User: The target is a bacterial flavodoxin-like domain-containing protein.

Target sequence: MSILIVYDSIFGNTGQIARAMAEALAQTGPVKLASVQEARDLDPSRYNLLIIGSPTRGFRPTPEIQEFACRSDLPKTAAVFDTRINLDTINPAPLRWVVQAGGYAAERLHRELADQGCTVIGPPGEFVVEGQEGPLREGELERAADWARGIAAQAKTAD

Starting binder: SAYENYLKEGKEIAKMVIKRFRRELRKEMKKEGLPGDEELFERRVRKFIKKLIKLILDYPYEN

Folding the sequences together gives this model.
Amino acid sequence: MSILIVYDSIFGNTGQIARAMAEALAQTGPVKLASVQEARDLDPSRYNLLIIGSPTRGFRPTPEIQEFACRSDLPKTAAVFDTRINLDTINPAPLRWVVQAGGYAAERLHRELADQGCTVIGPPGEFVVEGQEGPLREGELERAADWARGIAAQAKTAD
Amino acid sequence: SAYENYLKEGKEIAKMVIKRFRRELRKEMKKEGLPGDEELFERRVRKFIKKLIKLILDYPYEN
Repeated sequence: MSILIVYDSIFGNTGQIARAMAEALAQTGPVKLASVQEARDLDPSRYNLLIIGSPTRGFRPTPEIQEFACRSDLPKTAAVFDTRINLDTINPAPLRWVVQAGGYAAERLHRELADQGCTVIGPPGEFVVEGQEGPLREGELERAADWARGIAAQAKTAD
Repeated sequence: SAYENYLKEGKEIAKMVIKRFRRELRKEMKKEGLPGDEELFERRVRKFIKKLIKLILDYPYEN
């Protein structure tokens, strides 16, 4: 099984998550980790599984990740993840209703990939950043590794 | 643009959140023994709206 991991990252947190996933999956077969900029020059159709992730910015993935998700040459099977702010930093509590209504990058990515005809396996990866620029919540790198292993196992049995 | 689309969605979400906040504030003021104090009600709504606008203008940043 060959796995392509594509991410965008503004402050480095999403990149750390993606790197932890790549390291965790190194034992399962060929893994390519690429930023969305690096992925422009890749042929995604050569891989069996796409793992794609973005920080959540304005309820959405970054424009660059959204553009990549719209490509017609993606692997048939995909999984999505995002990084998202810790809601406890948003006060008073009724302001959090804004985020709940607006949604997250992984939800938008799931919909786009499904519209492209990909089988999106899950659940989505949801990783918390403690503030606007970081750091990641303690334990999130381990959670990312565990999530990625579960996704890879799921993709293998879906074959 | 992505930011323009975000602001459009943010405006619609803000309307829904303000409507919900007004309902919940009525309930809370009744529990406080203040169910007819319209001046206080509107002051609390305005204070919340100022914070809501700031959140929407500043929020798009997660990494």

Model: All structures here, like all gains, losses and ties in binding, are computed estimates rather than measurements.

User: Does the replacement F48A make the binder bind the target better?

Model: No, it is predicted to bind far worse, so the starting design remains the incumbent. F48, in the binder's second helix, rests against target P94 and L95. Alanine reaches only L95, and the binder settles into a different pose. The large ring probably helps seat the helix on this nonpolar patch.

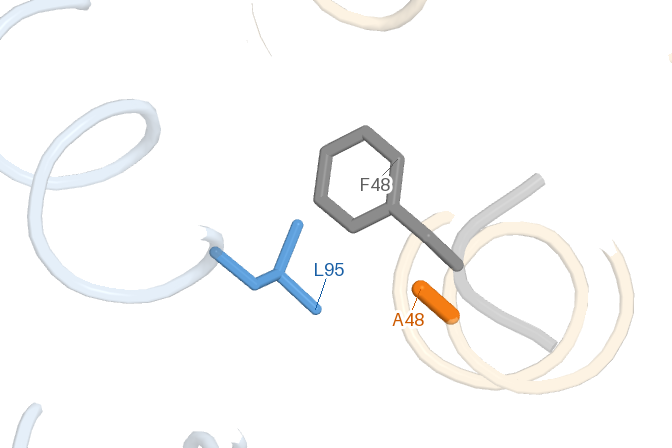
F48A beside target L95, with the old binder laid onto the new pose; in close-ups, the old side chain is gray, the new one orange and target residues blue. These views use one predicted model apiece and draw its polar contacts as dashes; the text goes by what most predictions agree on, which may be fewer bonds.

User: How does the R20E candidate stack up against the incumbent?

Model: Far behind it in predicted binding. R20, in the binder's first helix, lies against target W97, whereas with glutamate the binder cannot be placed reliably. A positive side chain can interact favourably with the electron-rich face of tryptophan, so a shorter, negative one is plausibly a poor partner.

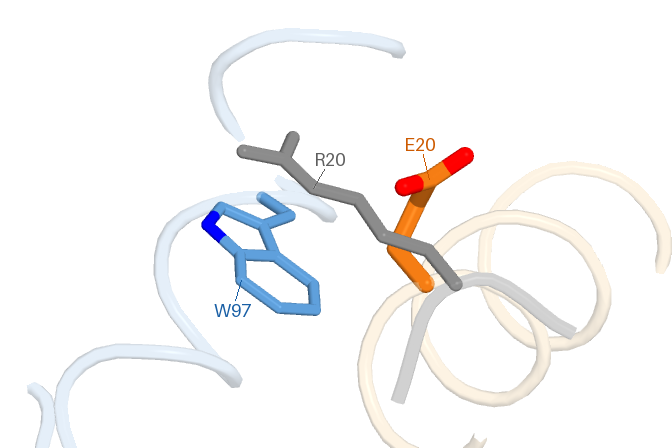
R20E and target W97, with the candidate laid onto the earlier design's pose.

User: Is the L55F candidate worse at binding than the incumbent?

Model: No, it is predicted to be better, and it becomes the incumbent. L55, in the binder's second helix, meets target I90, L95 and V98. Phenylalanine keeps these and reaches V99, suggesting that it fills the hydrophobic surface more completely. Elsewhere, binder K51 now touches target P92, and binder Y59 gains a backbone hydrogen bond to target R57.

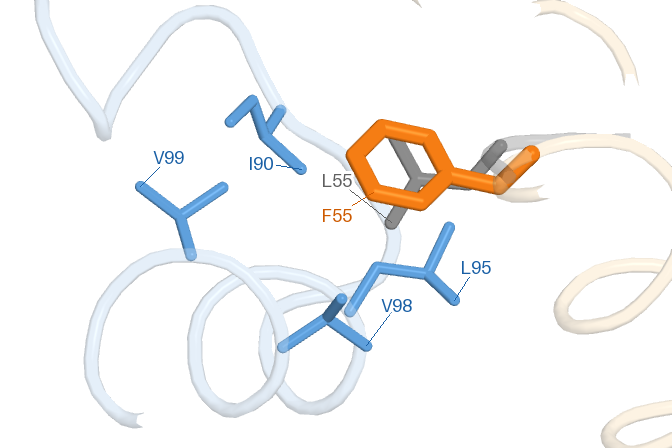
L55F among target I90, L95, V98 and V99.

User: Characterise the effect of R20W on binding.

Model: Strongly unfavourable in the prediction, so arginine stays. The new tryptophan still meets target W97, but binder Y59 loses its backbone hydrogen bond to target R57. Contact with W97 alone is apparently insufficient, and arginine's charge or flexibility may be what counts.

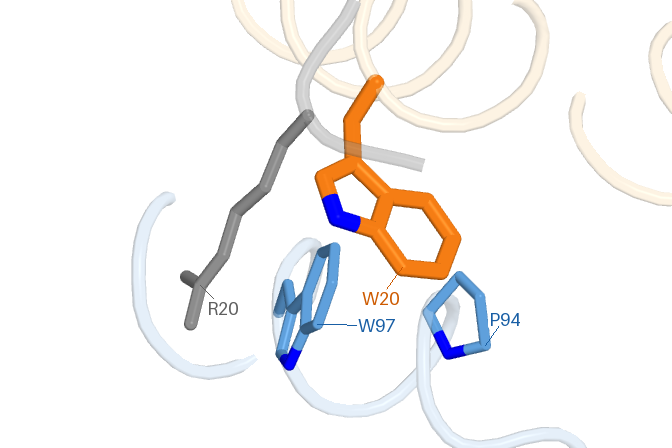
R20W near target P94 and W97.

User: If M16S/R20K were made, would you call the result a stronger or weaker binder?

Model: Neither; predicted binding is comparable, and the pair is not kept. In the binder's first helix, M16 only grazes target A101, and serine makes no lasting contact. Lysine lies against target W97 as arginine does. That fits a preference for a long, positive side chain at binder position 20, although neither replacement is tried alone.

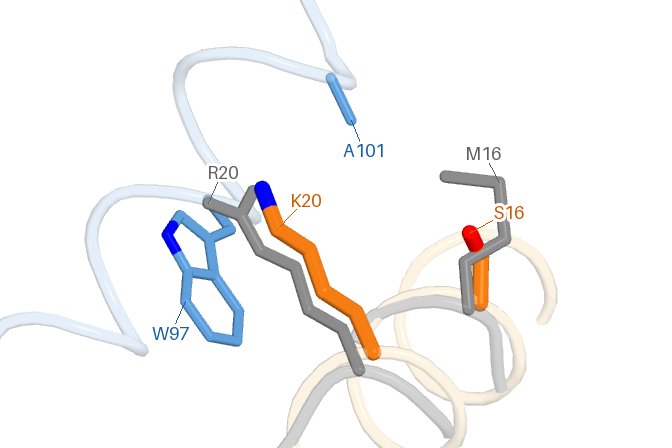
M16S/R20K with target W97 and A101.

User: Does N63F improve binding?

Model: No, predicted binding falls. N63, the last residue of the binder's tail loop, sits against target F11 and P55, while phenylalanine goes to target V129 and Q132 instead. Binder Y59 gains target V99 but loses G58 and R57, including the hydrogen bond. The bulky ring seems to pull the tail into a less useful arrangement, and asparagine stays.

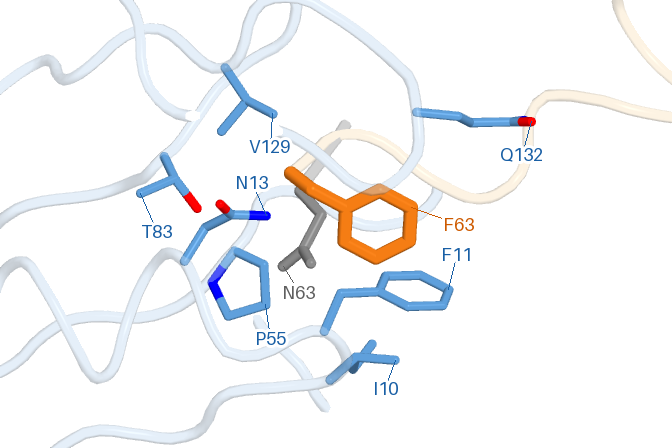
N63F amid target residues including F11, P55, V129 and Q132.

User: How does K51F/P60Q compare with the incumbent?

Model: It falls behind in predicted binding and is dropped. At position 51 of the binder's second helix, phenylalanine touches target P92 just as lysine does. In the tail, P60 brushes target R57, G58 and Q132, whereas glutamine finds no stable partner. Binder Y59 also loses its hold on target R57. Removing a rigid proline could loosen the tail, but either replacement may be responsible.

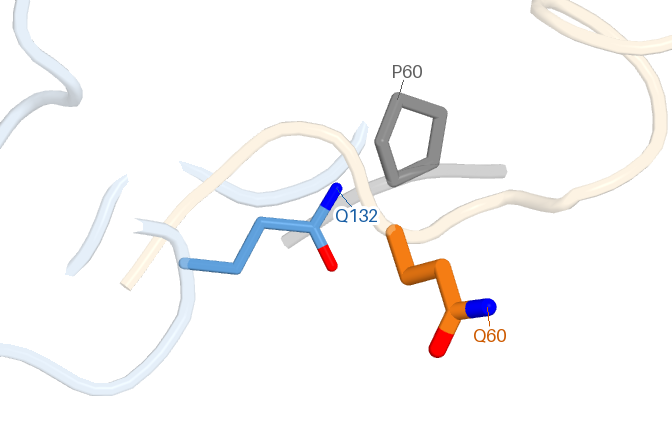
P60Q near target Q132.

User: Does the E62N candidate bind worse than the incumbent?

Model: No, it is predicted to be about equivalent, so the incumbent stands. Binder E62, in the tail, touches target T56 and I85 and shares a backbone hydrogen bond with T56. Asparagine instead contacts and hydrogen-bonds to target Q132. Binder Y59 trades target R57 for F59 and V99, and binder P60 settles against target G58. The gains and losses appear to cancel.

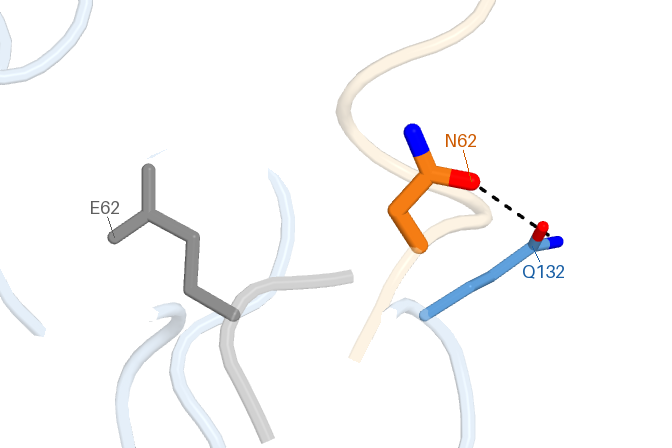
E62N and target Q132, with the old binder laid onto the new pose.

User: What effect does N5Y have on binding?

Model: A very unfavourable one in the prediction, and it is not kept. Asparagine and tyrosine at this site in the binder's first helix both merely skim target R60. Binder K51 loses target P92, and binder Y59 moves from target R57 to F59 and V99. That same move accompanies the neutral E62N, so the contacts do not readily explain such a large drop.

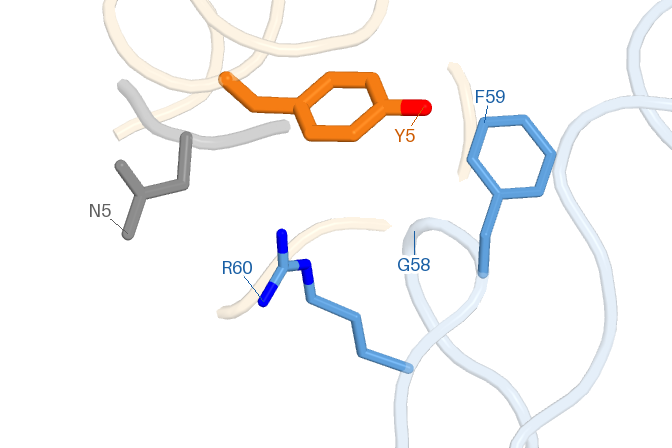
N5Y near target G58, F59 and R60.

User: Would G10A/E62V give a stronger or weaker binder?

Model: Stronger, by prediction, and both replacements join L55F in the incumbent. G10, in the binder's first helix, has no consistent contact, while alanine reaches target F59 and is generally the better helix former. In the tail, valine keeps target I85, exchanges T56 for Q132 and makes a backbone hydrogen bond to R57. Binder E9 and Y59 also gain contact with target F59, and Y59 picks up target V99 while leaving R57. Neither replacement can be given the credit alone.

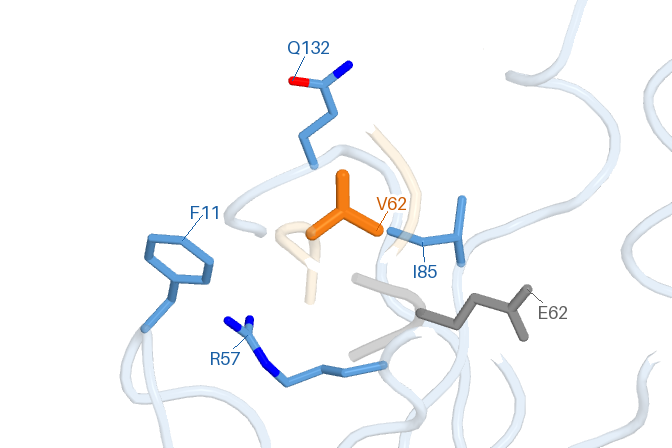
E62V with target F11, R57, I85 and Q132, the old binder laid onto the new pose.

User: Does F21Y/Y61F make it bind better?

Model: No, predicted binding stays about the same, and the pair is not adopted. Either ring at position 21 of the binder's first helix rests on target P94, and either at tail position 61 only brushes target F11 and R57. Binder N63 adds a backbone hydrogen bond to target R57 without evident benefit. Each replacement just adds or removes a hydroxyl, which may be why so little changes.

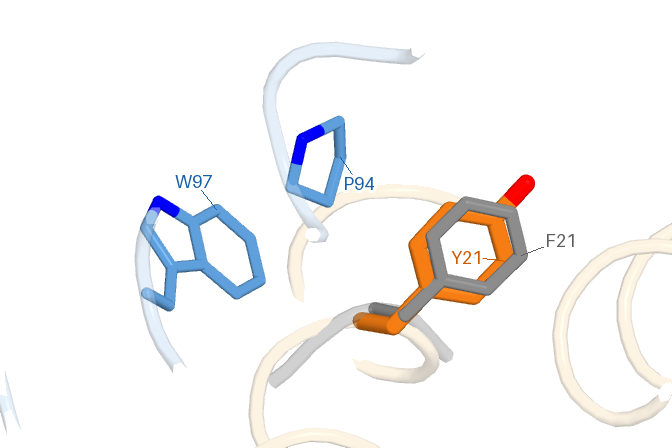
F21Y beside target P94 and W97.

User: How does Y6F stack up against the incumbent?

Model: Roughly level in predicted binding, so tyrosine stays. From the binder's first helix, both side chains lie against target G58 and F59. The ring seems to provide the useful contact, with little help from the hydroxyl.

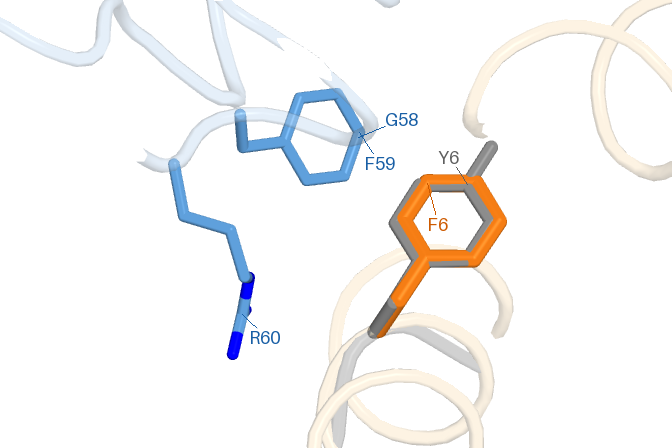
Y6F beside target G58, F59 and R60.

User: Is the V62M candidate worse at binding?

Model: No, it is modelled as about equal, and valine stays. Methionine preserves the binder tail's backbone hydrogen bond to target R57 and its contact with Q132, though it loses I85. That particular contact appears dispensable when the others hold.

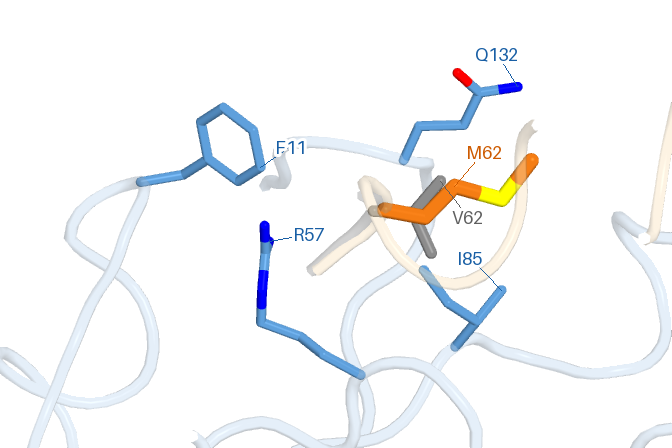
V62M with target F11, R57, I85 and Q132.

User: Characterise the effect of L52R.

Model: Unfavourable: predicted binding suffers greatly, and leucine stays. L52, in the binder's second helix, nestles against target L95, and with arginine no dependable binding pose emerges. The likely cost is forcing a charged group into a hydrophobic contact, where it must shed water without compensation.

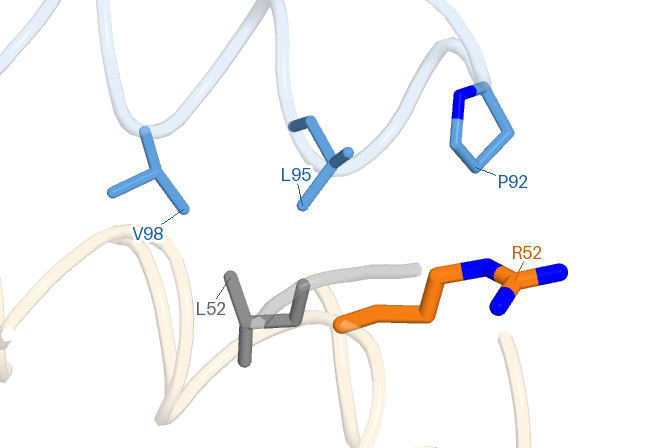
L52R with target P92, L95 and V98.

User: If F48R were made, would the binder be stronger or weaker?

Model: Much weaker in the prediction, so it is rejected. Binder F48 covers target P94 and L95, whereas arginine meets P92 and P94. Binder F55 also loses target V98, and binder N63 loses target P55 and a hydrogen bond to the T83 backbone. New contacts, such as binder V17 with target P94, do not make up for this. Together with F48A, it suggests that the position needs both bulk and nonpolar character.

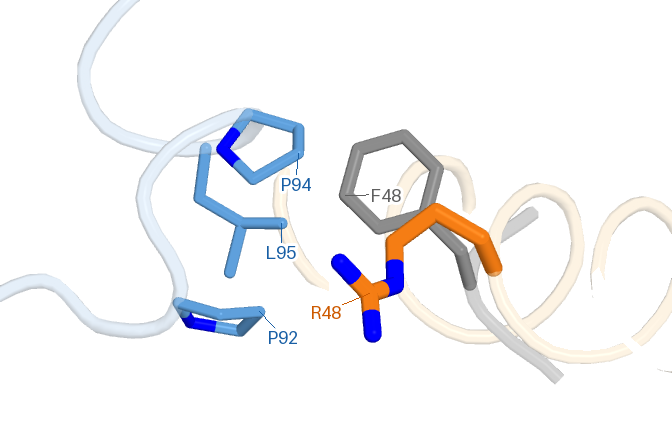
F48R beside target P92, P94 and L95.

User: Does E9F/Y61Q strengthen binding?

Model: No, it is predicted to bind worse and is set aside. E9, in the binder's first helix, forms salt bridges with target R60 and R108. Phenylalanine keeps contact with target F59 and adds G102, but cannot pair with those charges. Glutamine at binder position 61 grazes target F11 and R57 as tyrosine does. Among other shifts, binder A10 loses target F59, and the backbone hydrogen bond to target R57 passes from binder V62 to P60. The missing salt bridges are a plausible cause, though E9F is not tried alone.

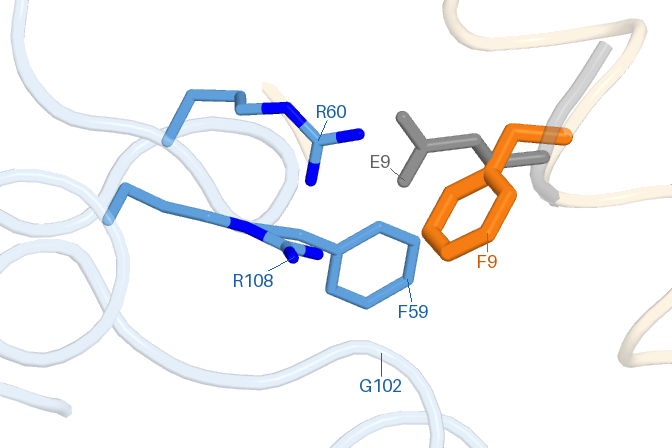
E9F with target F59, R60, G102 and R108.

User: Where does P60K stand against the incumbent?

Model: Behind it in predicted binding, so proline stays. Binder P60 lightly touches target R57 and G58, and lysine only skims R57. Further along the tail, V62 loses its backbone hydrogen bond to target R57, and N63 loses its contact and a hydrogen bond with target T83. Proline may therefore matter by shaping the tail, which would also fit the K51F/P60Q result.

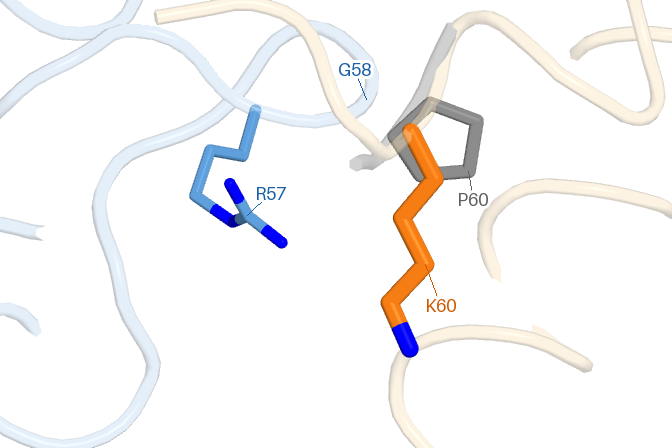
P60K near target R57 and G58.

User: Is the V62A candidate worse at binding than the incumbent?

Model: Yes, it is predicted to be worse, and valine is retained. Binder V62 contacts target I85 and Q132 and makes the backbone hydrogen bond to R57. Alanine has only glancing contact with target F11, T56, R57 and Q132. Since glutamate ties with asparagine, and valine with methionine, the site seems to accept varied chemistry provided the side chain is larger than a methyl group.

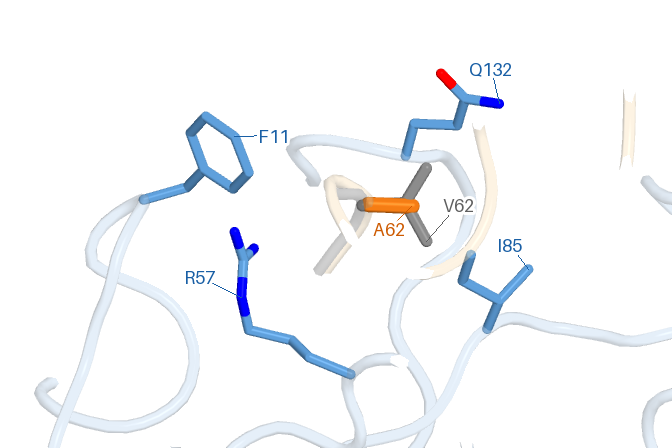
V62A with target F11, R57, I85 and Q132.

User: Which candidate is best overall, and what does this target want from a binder?

Model: The best carries G10A/L55F/E62V. It is predicted to bind far better than the start, with a confidently modelled interface.

Its sequence: SAYENYLKEAKEIAKMVIKRFRRELRKEMKKEGLPGDEELFERRVRKFIKKLIKFILDYPYVN

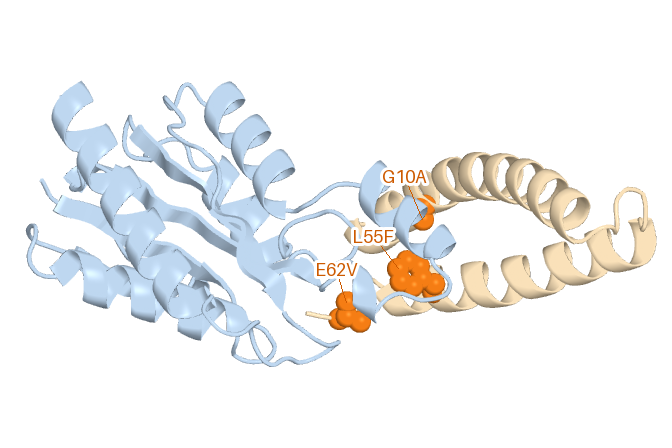
The whole final complex, with the target pale blue, the binder pale orange and the side chains of G10A/L55F/E62V as orange spheres.

The predictions favour a hydrophobic face on the binder's second helix, with F48, L52 and F55 gathered around target L95. Phenylalanine does better than leucine at 55, while alanine at 48 and arginine at 48 or 52 are very costly.

On the binder's first helix, they favour a positive side chain at 20 against target W97, rather than glutamate or tryptophan, and probably an acid at 9 for target R60 and R108. Binder A10, I13 and V17 supply nonpolar contact across target F59, W97, V98 and A101, though 13 and 17 are never varied. Either phenylalanine or tyrosine appears to serve at binder positions 6 and 21, but tyrosine at 5 is strongly disfavoured.

In the binder's tail, the predictions favour proline at 60, valine or methionine over alanine at 62, and asparagine over phenylalanine at 63. In the best candidate, this tail hydrogen-bonds to target T56, R57, T83 and Q132, so even a residue with little direct contact, like binder P60, is worth keeping if it helps hold its neighbours in place.